# Designing a minibinder against a DUF4376 domain-containing protein

The target is a DUF4376 domain-containing protein from Rhodobacterales.

Target sequence: MSNIDMSQIITAEDKAAAEQASRKAGLFAERERRLAAGTTFNLSFGPLPMQGRPQDQATITALLQLANMRITAEDTSPLTFRDAVNTIHSLSPTEMIEAATAGMAWVEAVMAASWALVDSGDIPADYTDDAHWPA

Starting binder: SLREQIEAVIEEAARFDPAFGRALQFFFDNFSKGPEGRERARRLYEAIQAAPSPKEQIQKFVEFMQALSSEQ

Here is the predicted structure of the unmutated complex.
Amino acid sequence: MSNIDMSQIITAEDKAAAEQASRKAGLFAERERRLAAGTTFNLSFGPLPMQGRPQDQATITALLQLANMRITAEDTSPLTFRDAVNTIHSLSPTEMIEAATAGMAWVEAVMAASWALVDSGDIPADYTDDAHWPA
Amino acid sequence: SLREQIEAVIEEAARFDPAFGRALQFFFDNFSKGPEGRERARRLYEAIQAAPSPKEQIQKFVEFMQALSSEQ
């Protein structure tokens, strides 16, 4: 019977765990980088580049609420939205809702992509590959 | 105290609109630290207190946040 070297087994397990912890930290950094870079949506009124940083998420949530309040009040007054490249848009309440809905869905998809990799139990070395992330 | 005043503003905002309360809580937790952060918090608090209605408070918040985003 061969004797397994327990010190070598523990060392290999320590290296594997350290590599996964490193990949997890890198994965979350990559997620935040993608949220900050944002994406461009092809909406009914044209392309709209939007960012998904936490502050952008807070802003879009507030804009969504303002748009809903205007719809309820039958107020068609446009809302001002500044996009990811600092272009100013004047959006109807319906257009604002379309943009906010697309942006929030994309943020959810980016978050879900990161959790799918974490929950797989083996974060791949190529976790930064675009194939793992929404467009 | 300013902390107590901020907490009251957040609570009132949440009673009107839970999402707005959460947005304010997020801002004050993440963007009110350090000397510049405390000044940002004071400016936003004063703008919200000057607004005549909850709708205008949300509008002021959006304007503030979009100005902050342009500095990034």

Nothing here rests on measured binding: every structure and every outcome is a computed prediction.

Step 1. What does Q59K do in the binder's fourth helix? Prediction: the calculation disfavors it, and the starting sequence remains the working design. Binder Gln59 rests against target Leu66, whereas the lysine variant cannot be placed reliably on the target. A positive charge may be a poor neighbor for that leucine and the nearby target Arg70.

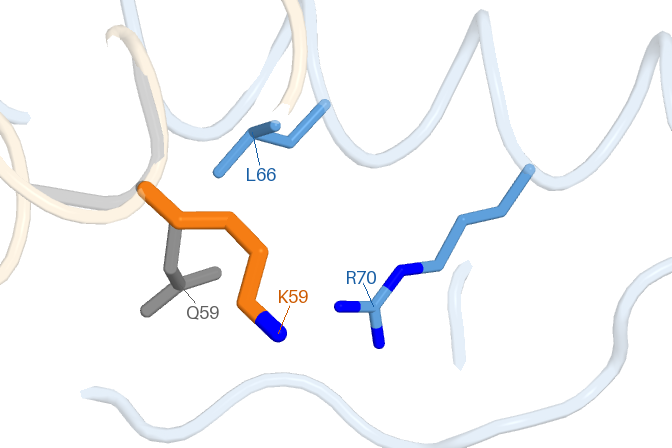
Q59K overlaid on the earlier pose, with the old side chain in gray, the new one in orange, and target Leu66 and Arg70 in blue. The close-ups each come from a single predicted structure, whose polar contacts are dashed; the description keeps to bonds found in a majority of the models.

Step 2. How does A67P fare in the same helix? Prediction: it is disfavored and dropped. Binder Ala67 has no lasting contact with the target, yet the variant loses a well-defined binding position. Proline cannot donate a backbone hydrogen bond, so it probably distorts the helix that carries much of the interface.

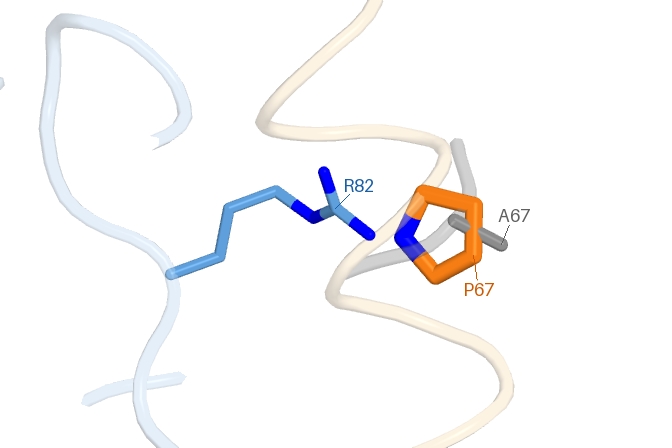
A67P, with target Arg82.

Step 3. What happens when F16M, F26W and I58L come together? Prediction: the calculation is about indifferent, so the working design stays. In the binder, Met16 loses the phenylalanine's contact with target Met69, while Trp26 still covers target Pro54, Gln55 and Ala58. Binder Leu58 keeps target Ala62 and Leu66 and adds Gln65. Each change may be harmless, or gains and losses may cancel.

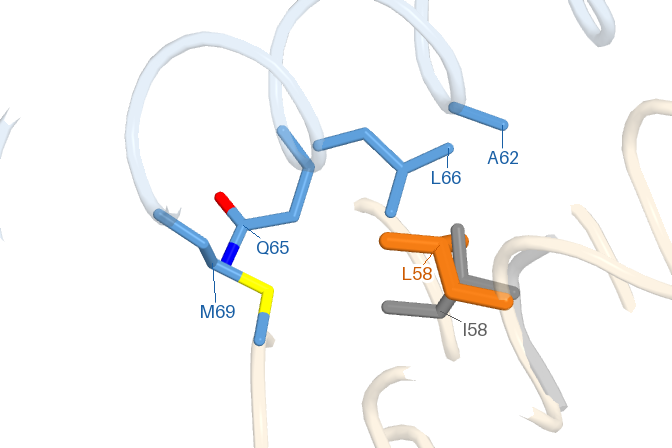
I58L, with target Ala62, Gln65, Leu66 and Met69.

Step 4. What about R3H, Q5K and S70A? Prediction: the set is favored and becomes the working design. Binder positions 3 and 5, in the first helix, have no persistent target contact before or after. Binder Ala70 lies against target Arg82, as the serine did. Alanine's preference for helices might help, but the contacts do not explain the gain, and no single substitution can be credited.

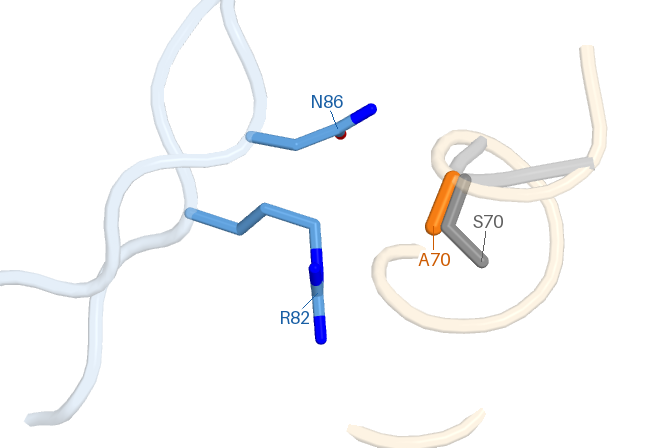
S70A, with target Arg82 and Asn86.

Step 5. How does the design respond to D17S, A19S and Q66V? Prediction: the calculation strongly disfavors them, and they are discarded. Binder Asp17 leans on target Gln65, which binder Ala19 just grazes. Binder Gln66 touches target Thr59 and Arg82 and hydrogen-bonds to the backbone of Thr80 and Arg82. A valine side chain cannot make those bonds, a plausible reason the variant has no dependable placement, though the serines may contribute.

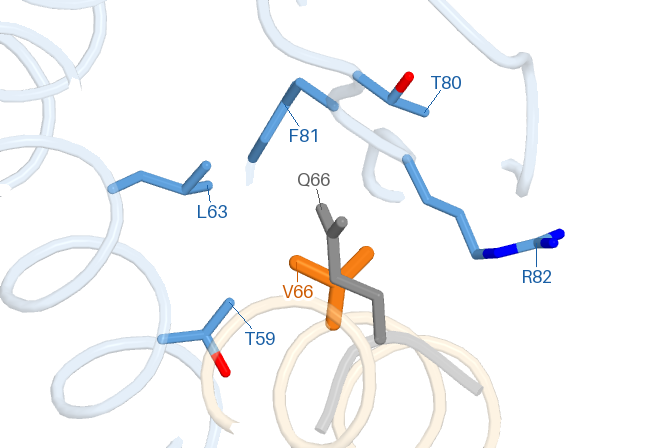
Q66V overlaid on the earlier pose, with target Thr59, Leu63, Thr80, Phe81 and Arg82.

Step 6. What is the effect of V62L in the fourth helix? Prediction: it is strongly disfavored, so valine stays. Binder Val62 nestles among target Ala62, Leu63 and Leu66, and with leucine no convincing complex emerges. Both side chains are hydrophobic, which suggests that shape matters here and that the longer leucine lacks room.

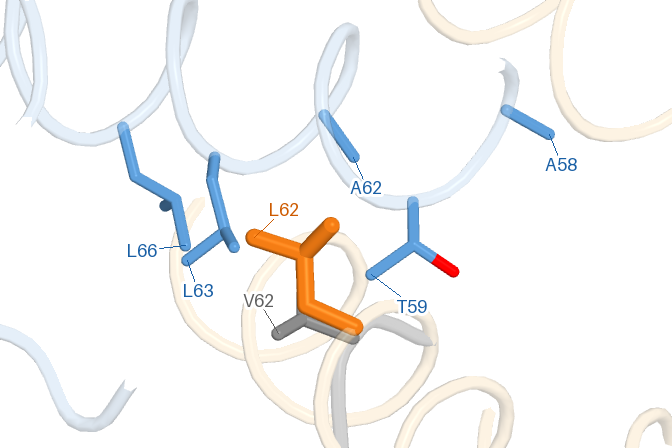
V62L overlaid on the earlier pose, with target Ala58, Thr59, Ala62, Leu63 and Leu66.

Step 7. Where do F26N, F31Y and M65T lead? Prediction: the combination is disfavored and set aside. Binder Phe26 covers target Pro54 and Ala58, binder Phe31 meets target Gln55, and binder Met65 spans target Gln55 and Thr59. The variant's position is uncertain. Every substitution adds polarity, and asparagine and threonine are also smaller than what they replace, so together they probably erode the packing over this patch.

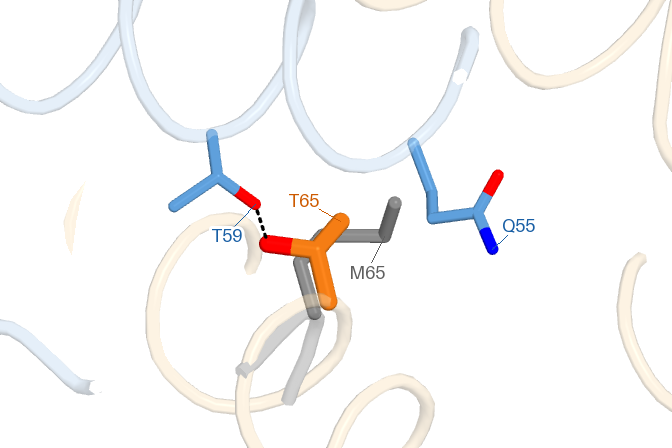
M65T, with target Gln55 and Thr59.

Step 8. And if the substitutions are F26L, F31W and V62L? Prediction: the calculation disfavors them heavily, and none is kept. The original side chains touch the target helix from Pro54 to Leu66, but the new complex is too uncertain to read. V62L alone carries a large penalty, so this step says little about binder Leu26 or Trp31.

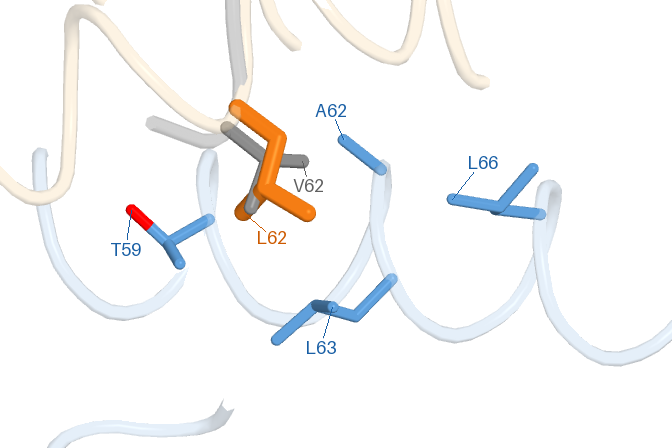
V62L, with target Thr59, Ala62, Leu63 and Leu66.

Step 9. What does K55I do in the fourth helix? Prediction: it is favored and carried forward. Binder Lys55 touches target Met69 and forms a salt bridge with target Asp75, but also sits near the positive target Arg70. Ile55 only brushes target Leu66 and Met69, while binder Ile58 gains contact with Met69. Relief of charge repulsion and better neighboring packing may outweigh the lost salt bridge.

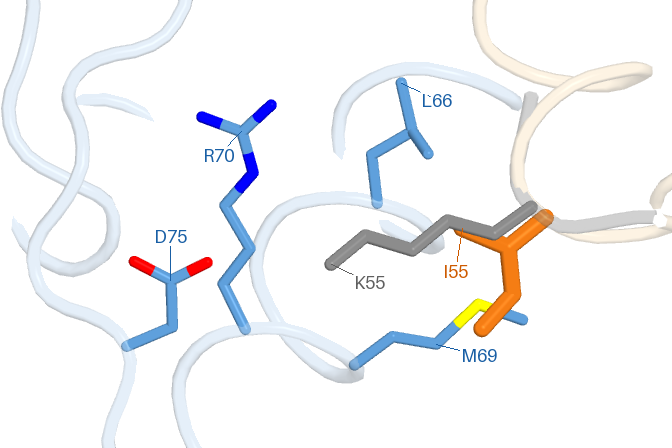
K55I, with target Leu66, Met69, Arg70 and Asp75.

Step 10. How does I58A fare, one helical turn along? Prediction: it is disfavored by a wide margin, and isoleucine remains. Binder Ile58 presses against target Ala62 and Met69, whereas the alanine variant finds no clear binding position. A lone methyl group probably leaves a gap in this hydrophobic patch.

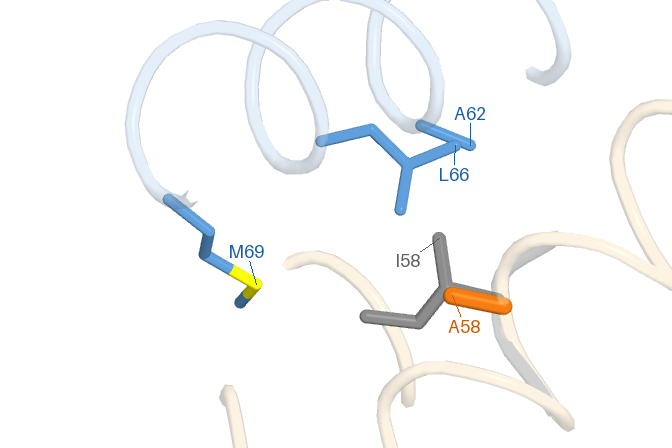
I58A overlaid on the earlier pose, with target Ala62, Leu66 and Met69.

Step 11. What follows from F16L in the first helix? Prediction: the calculation disfavors it, so phenylalanine stays. Binder Phe16 lies against target Met69. Leucine does not hold that contact, and binder Ala19 also loses its packing against target Gln65. The ring's reach seems useful, although Met16 loses the same Met69 contact in step 3 without a net penalty, perhaps offset by the accompanying substitutions.

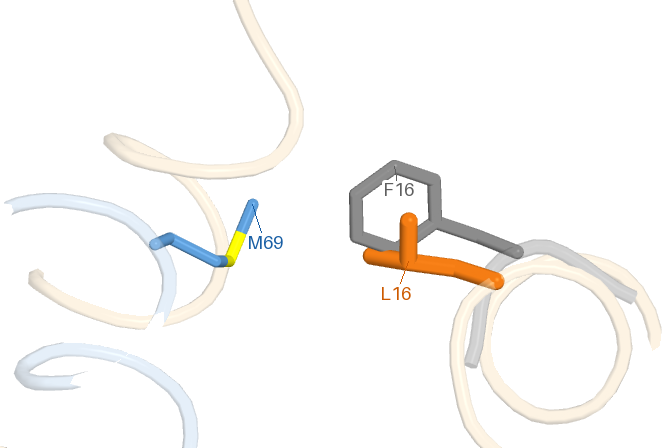
F16L, with target Met69.

Step 12. What about A14F, also in the first helix? Prediction: it is favored and joins the working design. Neither alanine nor phenylalanine at binder position 14 touches the target consistently, so the contacts offer no explanation. An effect on the binder's own packing is possible.

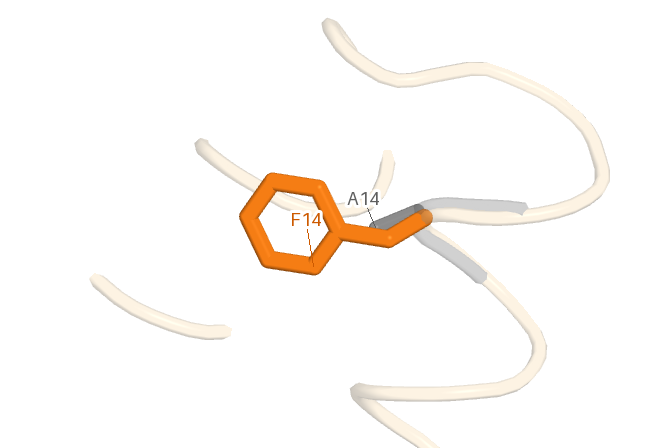
A14F, with no target residue close enough to be drawn.

Step 13. How does the design take I55F? Prediction: it is strongly disfavored, and isoleucine is retained. Binder Ile55 makes only glancing contact with target Leu66 and Met69, and the phenylalanine variant cannot be positioned with any certainty. Hydrophobicity alone is apparently not enough: a rigid ring may fit poorly where isoleucine or a flexible lysine can be accommodated.

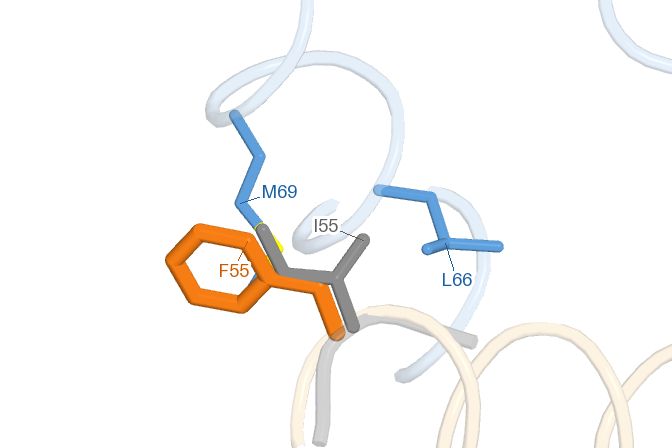
I55F, with target Leu66 and Met69.

Step 14. What does S69Q do near the end of the fourth helix? Prediction: the calculation favors it, and it is adopted. Binder Ser69 only skims target Arg53 and Asp56. Gln69 lies along target Arg82 and hydrogen-bonds to the backbone of Arg82 and Asp83, while binder Gln72 gains a hydrogen bond to target Arg53. Reaching the target's strand with a longer amide seems to outweigh the packing that binder Gln66 loses against target Thr59 and Phe81.

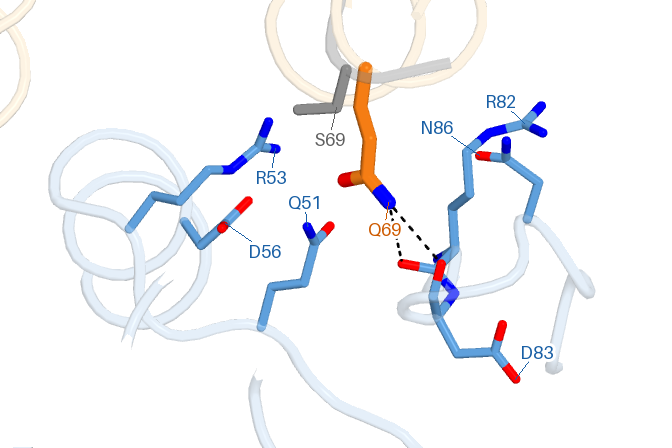
S69Q, with target residues including Arg53, Asp56, Arg82 and Asp83.

Step 15. What comes of combining F16M, D17N and F31H? Prediction: the set is strongly disfavored and left behind. Binder Met16 and Asn17 both lose contact with target Met69, although Asn17 preserves the hydrogen bond to target Gln65. Binder His31 hardly reaches target Gln55, where phenylalanine rested. Thinner packing at both ends of the target helix could explain the drop, but the blame cannot be divided.

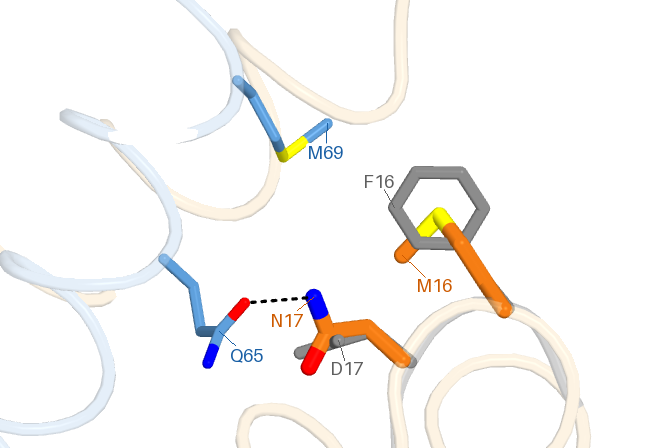
D17N and F16M, with target Gln65 and Met69.

Step 16. How do A19Q, F26I and A70N fare together? Prediction: the calculation disfavors them, leaving the working design unchanged. Binder Gln19 reaches target Thr61 as well as Gln65, binder Asn70 adds a hydrogen bond to target Arg82, and binder Asn30 now meets target Pro54. Binder Ile26 keeps target Pro54 and Ala58 but loses Gln55. The new contacts may not repay losing an aromatic ring and a helix-friendly alanine.

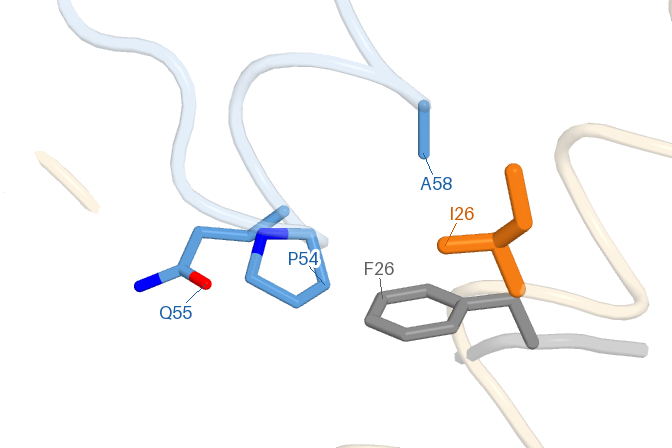
F26I, with target Pro54, Gln55 and Ala58.

Step 17. What is the effect of D17L, in the loop after the first helix? Prediction: it is heavily disfavored, so aspartate stays. Binder Asp17 hydrogen-bonds to target Gln65 and touches both Gln65 and Met69. The leucine variant has no trustworthy placement. Its side chain cannot make that bond, and it may also disturb the shape of the loop.

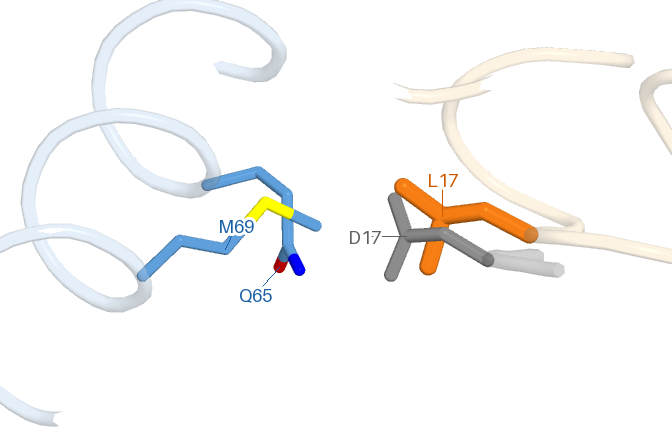
D17L, with target Gln65 and Met69.

Step 18. What does A23L do in the second helix? Prediction: it is disfavored and not kept. Binder Ala23 sits against target Ala58, and leucine extends to target Thr61 and Ala62 as well. However, binder Asp17 loses its packing against target Gln65 and Met69, and binder Phe26 loses target Gln55. The larger side chain may act as a wedge between the two surfaces.

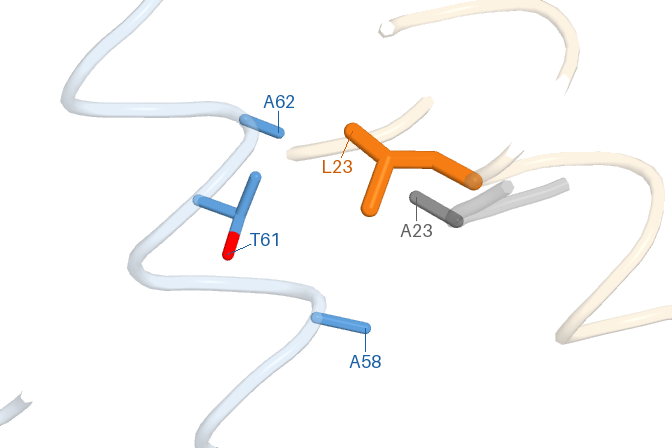
A23L, with target Ala58, Thr61 and Ala62.

The best design overall is the one from step 14, carrying R3H, Q5K, A14F, K55I, S69Q and S70A. The calculation strongly favors it over the start, and its interface is predicted with confidence.

Final binder: SLHEKIEAVIEEAFRFDPAFGRALQFFFDNFSKGPEGRERARRLYEAIQAAPSPIEQIQKFVEFMQALQAEQ

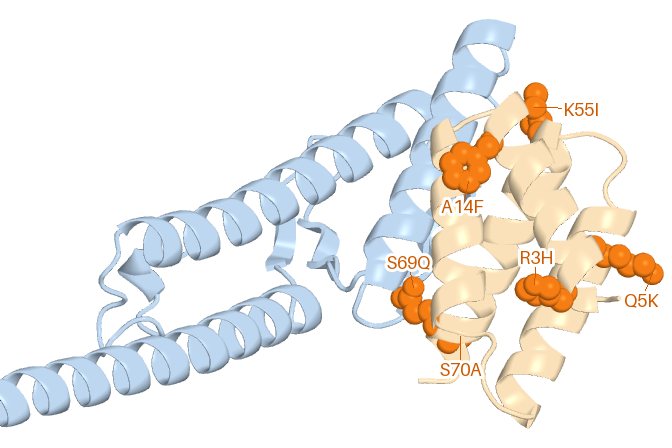
The whole final complex, with the target in pale blue, the binder in pale orange, and side chains that differ from the start as orange spheres.

What does this target want from a binder? The predictions favor closely fitted hydrophobic side chains along the target helix from Pro54 to Met69. The binder's fourth helix supplies Ile55, Ile58, Phe61, Val62 and Met65, with neutral Gln59 alongside. Aromatic binder residues Phe16, Phe26 and Phe31 cover the ends of the patch, and small Ala19 and Ala23 sit between them.

The favored polar contacts are specific. Binder Asp17 bonds to target Gln65, the long amides of binder Gln66 and Gln69 reach the backbone of the target strand around Arg82, and binder Gln72 bonds to target Arg53.

In the binder, the predictions argue against extra bulk at positions 23 and 62, phenylalanine at 55, alanine at 58, leucine at 16 or 17, lysine near target Leu66 and Arg70, and proline within the fourth helix. They favor side chains that fit without displacing existing contacts over those that simply touch more of the target.